# Changing a nanobody against PapB, mutant by mutant

The target was PapB, the major pilus subunit operon regulatory protein of Salmonella enterica. The site combined a long loop near the start of its chain with helices and a short connecting loop farther along.

Target sequence: MLHESKENFPEEPQGFYQQGELIPGSVDIRHFRLLMTISSVNNEKMYKALEEVLVYGKSRKEACENNAVTQSYFSVKYRNTQMVSHAVYRIMQFMLTDK

Starting nanobody: EVQLVESGGGLVQPGGSLRLSCAASGFTSDNYNMYWVRQAPGKGLEWVATISSDGDDTYYVDSVKGRFTISRDNAKKSLYLQMNSLRAEDTAVYYCARTEVGTPGYYYGGLPFHYRGQGTLVTVSS

This is the structural model for those sequences.
Amino acid sequence: MLHESKENFPEEPQGFYQQGELIPGSVDIRHFRLLMTISSVNNEKMYKALEEVLVYGKSRKEACENNAVTQSYFSVKYRNTQMVSHAVYRIMQFMLTDK
Amino acid sequence: EVQLVESGGGLVQPGGSLRLSCAASGFTSDNYNMYWVRQAPGKGLEWVATISSDGDDTYYVDSVKGRFTISRDNAKKSLYLQMNSLRAEDTAVYYCARTEVGTPGYYYGGLPFHYRGQGTLVTVSS
Repeated sequence: MLHESKENFPEEPQGFYQQGELIPGSVDIRHFRLLMTISSVNNEKMYKALEEVLVYGKSRKEACENNAVTQSYFSVKYRNTQMVSHAVYRIMQFMLTDK
Repeated sequence: EVQLVESGGGLVQPGGSLRLSCAASGFTSDNYNMYWVRQAPGKGLEWVATISSDGDDTYYVDSVKGRFTISRDNAKKSLYLQMNSLRAEDTAVYYCARTEVGTPGYYYGGLPFHYRGQGTLVTVSS
């Protein structure tokens, strides 16, 4: 199968290339679901709160209130999700290297 | 119909300050997150800052924390970036952008926006 020529996109999107940083309100829902699977986030309330912030762009205060989680606990899980995403970025770089 | 217009760029010395503005038109709702992104000469686009639709949450790339402040005025449909303690590496074309909440599409691996303005040039040089 022929690969796509890079000449068709003179500027590629670069958000993910900042080492996998998740930008609140910009995360694709399918991407989010994979991150939750990898992170083993099983608590339904925390899952929904993270989704509201990362996918839908709700404020942290609103997301935590809507789902009855504390902002301090949310911050721990938010940071862990960011750490997982950074790790996925590094894994992808290794997997894209031809041997 | 939907337009984002950046302004406020210019030439400034290291250590100086600049305030960027973004005027939005064609929007009927404030239910969008707003972003500043930048592109340095010869480099790709870099996310700089995000502000939530209600203005309550702000996020910054580490290289600008403590120096840049994002803000918005929903009554005026305007987005701002106050840039202090400017450095040569802040030289770039700055774009404002927004995303519609809940609209998937081109977020993964890419820039987090549905609309982007034409940009305003900031040059930090002696």

All structures and effects on binding described here were computed rather than measured. Residues are numbered sequentially along each chain, without an antibody numbering scheme.

In the starting model, the nanobody's Tyr35 and Trp47 lay against target Ile23, and its Glu46 and Trp47 met target Gln18. In CDR2, the second of the nanobody's three variable loops, Asp57 and Tyr59 covered target Pro24, Ser59, Arg60 and Tyr78. CDR3 reached target Ser26, Asp28 and Tyr56.

## Mutant 1: T50I and Y107E

With T50I in CDR2 and Y107E in CDR3, predicted affinity fell. Thr50 had only grazed target Ile23 and Pro24, while Tyr107 had rested on target Asp28. The mutant could not be placed reliably on PapB. A glutamate beside Asp28 may have been repelled, but the two changes were not separated.

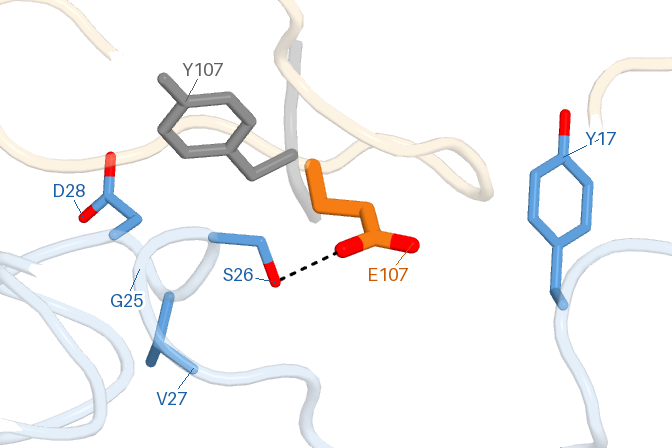
Y107E near target Ser26 and Asp28, with the old side chain gray, the new one orange and target residues blue. Only one of the repeated predictions is pictured each time, with dashes for its possible hydrogen bonds; a bond that most other predictions lack is treated as absent in the text.

## Mutant 2: Y59R and Y108K

Y59R with Y108K was computed to be strongly unfavorable. The binder's Tyr59 had packed against target Pro24 and Tyr78, whereas Tyr108 in CDR3 had no steady partner. No dependable complex emerged. Arginine would replace an aromatic ring with a positive charge near target Arg60, a plausible cost.

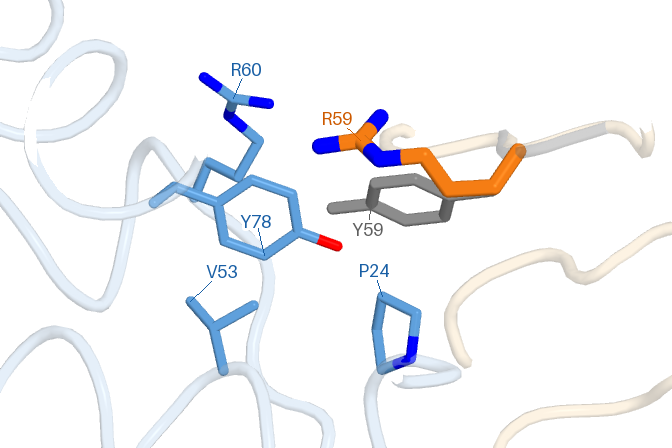
Y59R laid onto the earlier pose, among target Pro24, Arg60 and Tyr78.

## Mutant 3: Y35A and D57E

Predicted affinity fell sharply with Y35A and D57E. Tyr35 in CDR1 had touched target Ile23 and hydrogen-bonded to the backbone of Pro24. The binder's Asp57 had lain against target Ser59 and Arg60, bonding to the latter's backbone. Alanine removes the ring and glutamate pushes the carboxylate outward, so either could explain why the mutant lacked a convincing pose.

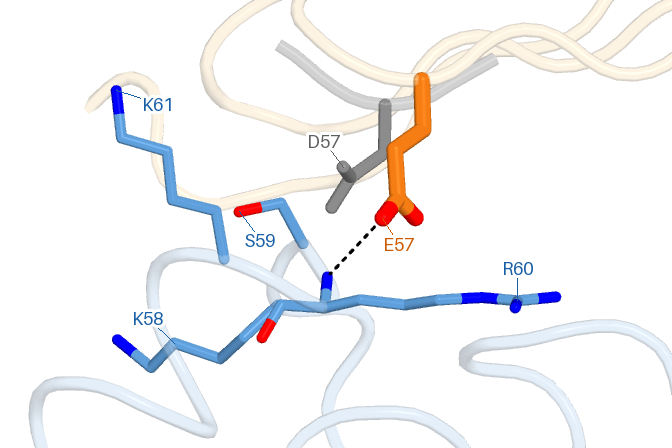
D57E beside target Lys58, Ser59, Arg60 and Lys61.

## Mutant 4: D57Q and G109M

D57Q and G109M were predicted to be very harmful, leaving the binding mode uncertain. Glutamine removed the binder's negative charge beside target Arg60. Methionine added bulk to CDR3 where Gly109 had just brushed target Phe16. Either lost attraction or crowding could have been responsible.

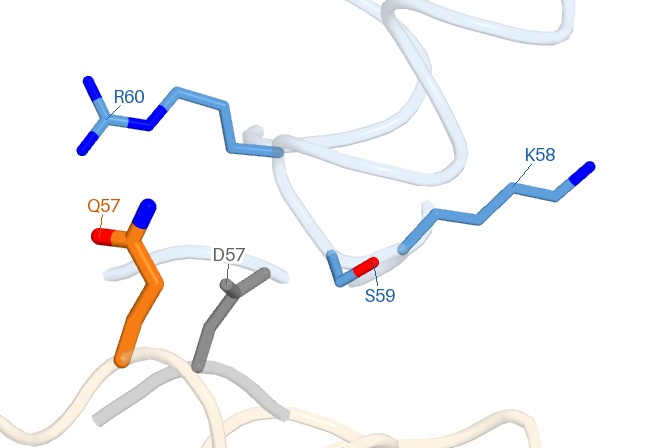
D57Q next to target Lys58, Ser59 and Arg60.

## Mutant 5: Y59L and L111R

Combining Y59L with L111R made predicted affinity fall steeply. Leu111 in CDR3 had made no lasting contact, and the mutant's contacts could not be assigned. Leucine at binder position 59 may have been a poor substitute for a flat ring against target Pro24 and Tyr78. The starting nanobody remained the best design so far.

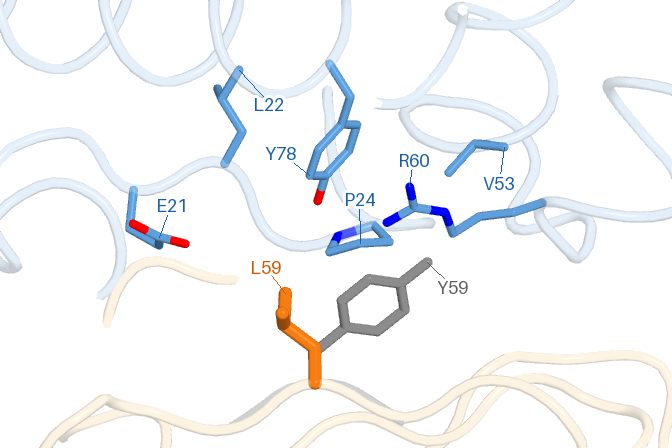
Y59L superimposed on the earlier pose, near target Pro24, Val53, Arg60 and Tyr78.

## Mutant 6: G105M and L111Y

With G105M and L111Y, both in CDR3, predicted affinity rose. Gly105 had scarcely reached target Asp28, but Met105 packed against target Phe16 and Ser26. Tyr111 lightly touched target Pro10, where leucine had found no partner. The pose shifted, and the binder's Pro112 left target Ser26. Methionine's flexible, nonpolar side chain suits an aromatic neighbor, although neither change was tested alone. Both were carried forward.

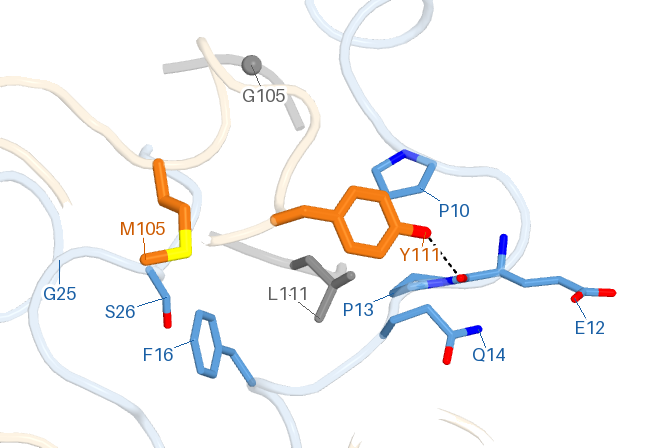
G105M and L111Y with target Pro10, Pro13, Phe16 and Ser26.

## Mutant 7: D54K

D54K in CDR2 was computed to be unfavorable. Asp54 had originally sat near the like charge of target Glu62, but in the best design so far it merely skimmed target Ser59. Lysine found no stable contact. As the nanobody shifted, its Tyr35 and Asp57 regained packing on target Ile23 and Ser59, respectively, so the contacts did not readily explain the decline.

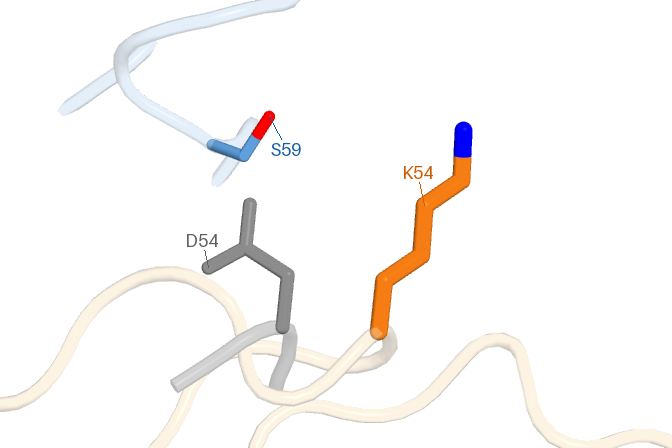
D54K near target Ser59.

## Mutant 8: V101T and T103F

The CDR3 changes V101T and T103F brought a large fall in predicted affinity. Val101 had nestled against target Gly57 and Lys58, and Thr103 had made glancing contact with target Tyr56. No trustworthy pose remained. Threonine's hydroxyl may have disturbed the packing, or the phenylalanine may have lacked room.

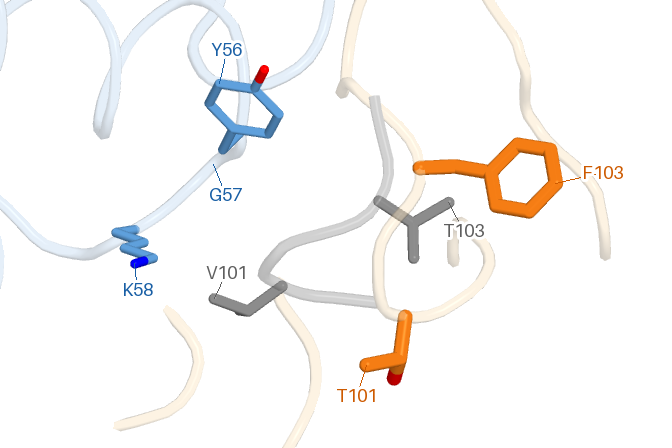
V101T and T103F placed on the earlier pose, beside target Tyr56, Gly57 and Lys58.

## Mutant 9: Y59F

Y59F was predicted to be harmful. By now, the binder's Tyr59 packed against target Pro24, Arg60 and Tyr78 and hydrogen-bonded to Arg60. Phenylalanine kept that packing and added target Val53, but lost the bond. Since only a hydroxyl was removed, a polar group on this ring appeared useful, though the pose also moved and traded contacts elsewhere.

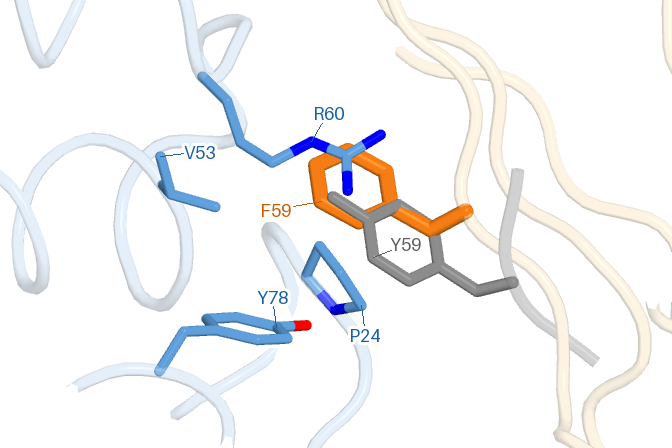
Y59F among target Pro24, Val53, Arg60 and Tyr78.

## Mutant 10: D54E and T103W

D54E with T103W was computed to be highly unfavorable, and the complex was poorly defined. The binder's Asp54 and Thr103 had only brushed target Ser59 and Tyr56, respectively. As in mutant 8, a large ring at position 103 might have disrupted CDR3, but again it came with another change.

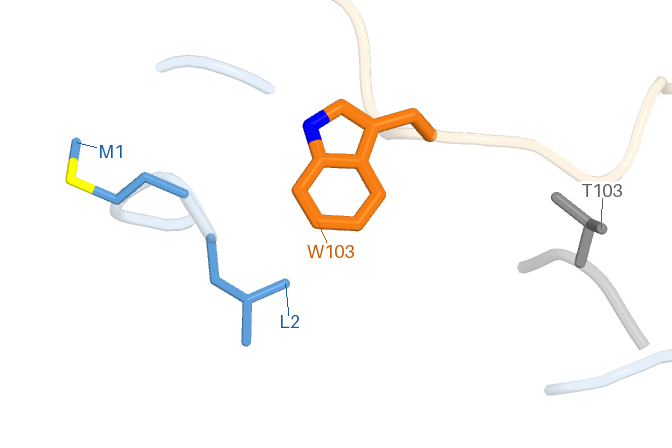
T103W overlaid on the earlier pose, with target Met1 and Leu2.

## Mutant 11: Y35W

Y35W in CDR1 was predicted to be helpful. Tyrosine had hydrogen-bonded to the backbone of target Pro24; tryptophan instead packed against target Phe16 and Ile23. Its broader ring probably covered these hydrophobic side chains better. The pose adjusted, adding a hydrogen bond from framework Glu46 to target Gln18. This became the best design so far.

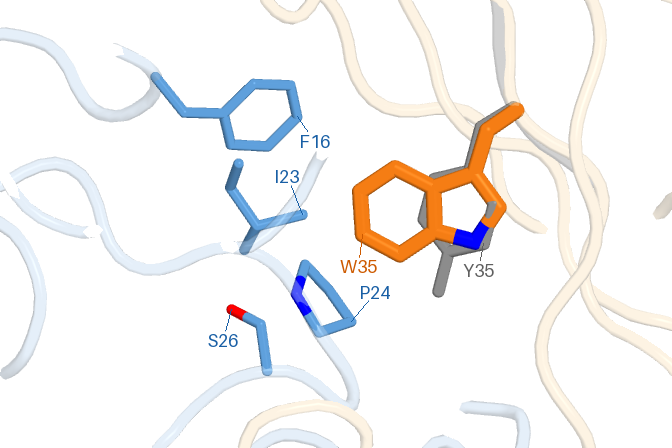
Y35W near target Phe16, Ile23 and Pro24, with the old binder laid onto the new pose.

## Mutant 12: W35Y and Y108P

Predicted affinity fell greatly with W35Y and Y108P. The reversal removed the tryptophan lying on target Phe16 and Ile23, while the binder's Tyr108 had no consistent contact. This sequence differed from mutant 6 only by Pro108, yet had no reliable pose, suggesting that proline's constrained backbone distorted CDR3.

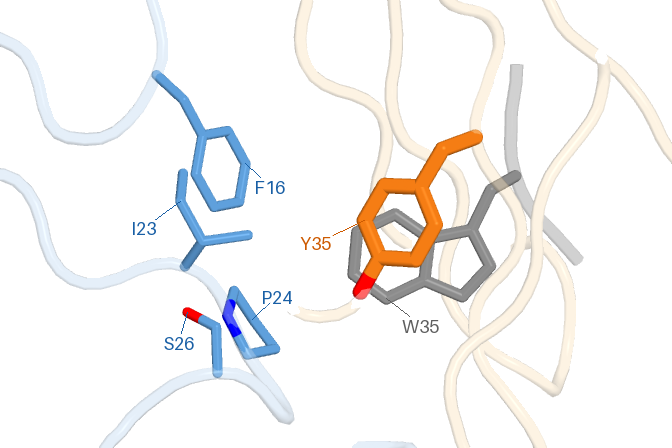
W35Y beside target Phe16, Ile23, Pro24 and Ser26.

## Mutant 13: Y59W and Y111I

Y59W and Y111I together were computed to be unfavorable. In a shifted pose, the binder's Trp59 stayed on target Pro24 and hydrogen-bonded to Tyr78, but gave up tyrosine's packing on Tyr78 and its contacts with Arg60. Neither residue at binder position 111 held a steady contact, so the source of the loss was unclear.

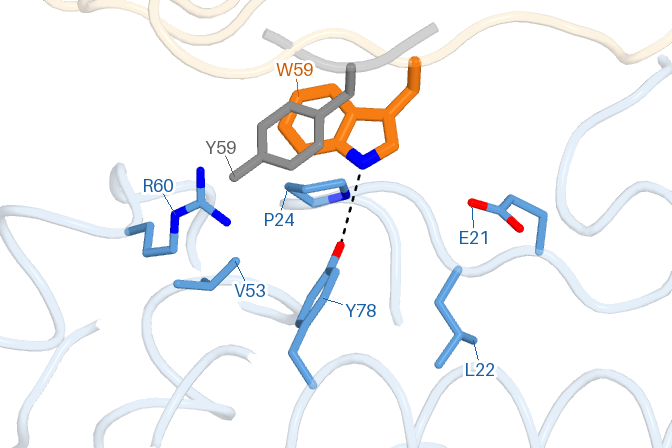
Y59W with target Pro24, Arg60 and Tyr78.

## Mutant 14: D57L and M105N

D57L with M105N was predicted to be severely harmful. The binder's Asp57 had packed against target Arg60 and bonded to its backbone, a bond leucine's side chain cannot make. Met105 in CDR3 had rested on target Ser26 and shared a backbone hydrogen bond with Gly25; the shorter, polar asparagine may have fitted less well. Without a credible pose, both explanations remained tentative.

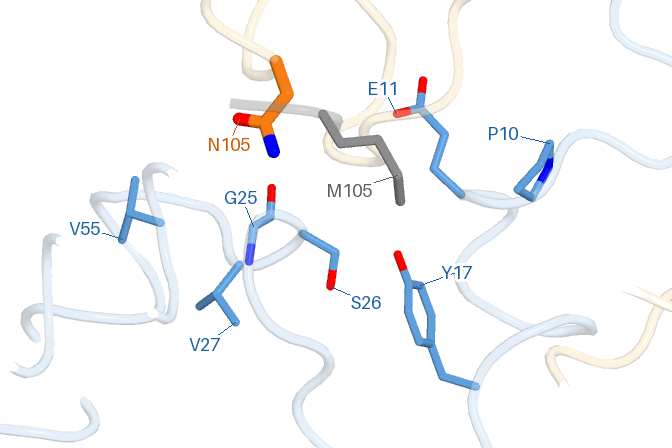
M105N set onto the earlier pose, near target Tyr17, Gly25 and Ser26.

## Mutant 15: Y59F and Y108D

After Y59F and Y108D, predicted affinity fell. The pose moved, and the binder's Phe59 retained packing on target Pro24, Arg60 and Tyr78 without the hydrogen bond to Arg60, echoing mutant 9. Binder position 108 had no steady partner before or after, although an effect of its new charge could not be excluded.

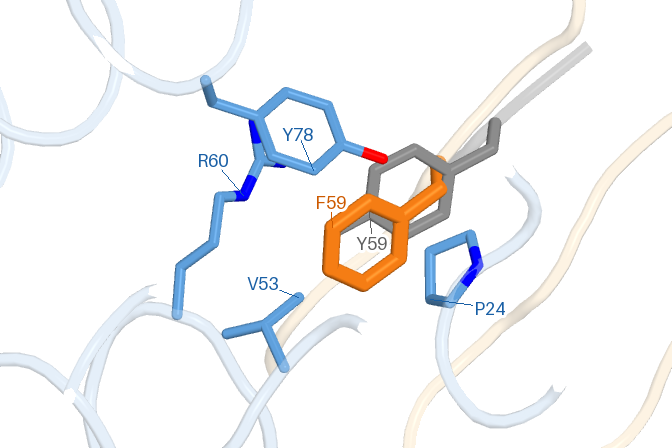
Y59F alongside target Pro24, Val53, Arg60 and Tyr78.

## Mutant 16: Y59W and Y115V

Y59W and Y115V together were computed to be favorable. The binder's Trp59 again lay on target Pro24 and bonded to Tyr78 instead of Arg60. Position 115 in CDR3 made no stable contact as either residue. With the pose shifting, binder Trp35 gained target Tyr17, and binder Trp47 packed against target Gln18, which lost its bond to framework Glu46. The binder's Asp57 exchanged its bond to the backbone of target Arg60 for a salt bridge with that residue.

Mutant 13 had carried Y59W on the same parent with the opposite result, so the accompanying change mattered, perhaps through the shape of CDR3. Both Y59W and Y115V were kept.

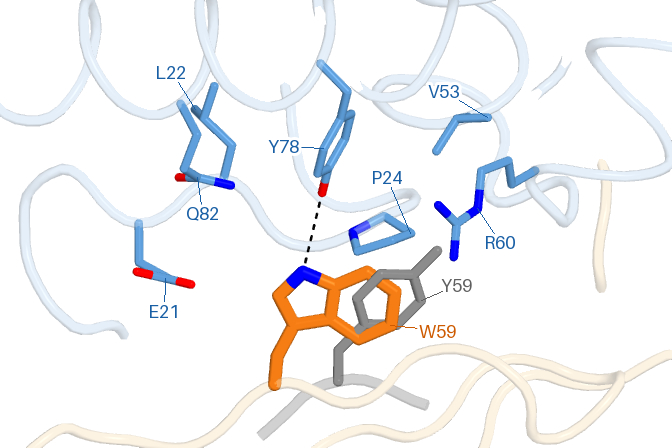
Y59W among target Pro24, Arg60, Tyr78 and Gln82.

## Mutant 17: T50H and G102D

T50H with G102D made predicted affinity fall sharply, leaving no well-defined complex. Thr50 in CDR2 had come to rest on target Ile23, and Gly102 in CDR3 had shared a backbone hydrogen bond with target Tyr56. Histidine may have been too bulky, or aspartate may have hindered a conformation open to glycine.

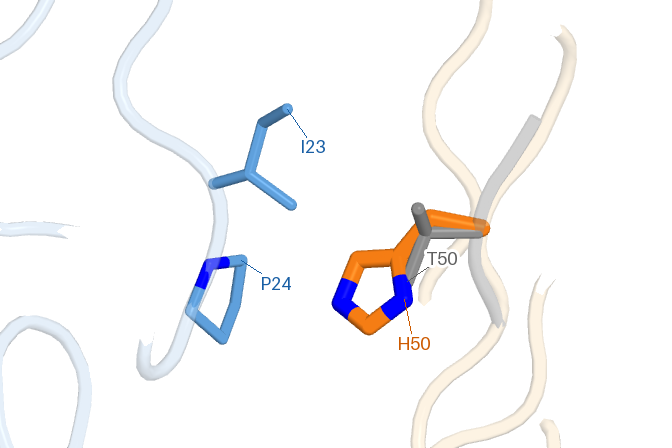
T50H mapped onto the earlier pose, beside target Ile23 and Pro24.

## The final design

Mutant 16 was the best overall, with predicted affinity far above the start and a confidently modelled interface. It carried Y35W, Y59W, G105M, L111Y and Y115V.

Final sequence: EVQLVESGGGLVQPGGSLRLSCAASGFTSDNYNMWWVRQAPGKGLEWVATISSDGDDTWYVDSVKGRFTISRDNAKKSLYLQMNSLRAEDTAVYYCARTEVGTPMYYYGGYPFHVRGQGTLVTVSS

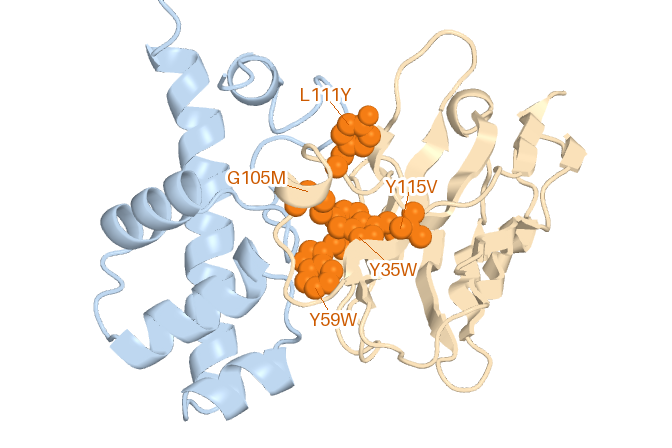
The whole final complex, with PapB pale blue, the nanobody pale orange and side chains differing from the start as orange spheres.

## What PapB wants from a binder

The predictions favored hydrophobic cover for the target's long loop. Tryptophan at binder position 35, finally lying on target Tyr17 and Ile23, was the only gain isolated by a single change. The binder's Val37, Leu45, Trp47, Tyr111 and Pro112 surrounded target Phe16, while its Thr50 met target Ile23 and its Met105 lay along target Gly25 and Ser26. Framework Trp47, Val61 and Asp62 held target Gln18.

Toward the helices, the predictions favored a short, acidic aspartate at binder position 57, facing target Arg60. At binder position 59 they favored an aromatic ring able to hydrogen-bond: tyrosine, or tryptophan when paired with Val115. The binder's compact Val101, Gly102 and Pro104 fitted against target Val55 to Lys58.

Lysine at binder position 54 and phenylalanine at 59 were each predicted to be harmful alone, and proline at 108 appeared disruptive. On the weaker evidence of paired changes, the predictions also argued against replacing Asp57, shrinking residue 35, removing the ring at 59, or adding bulk at 50, 102 or 103.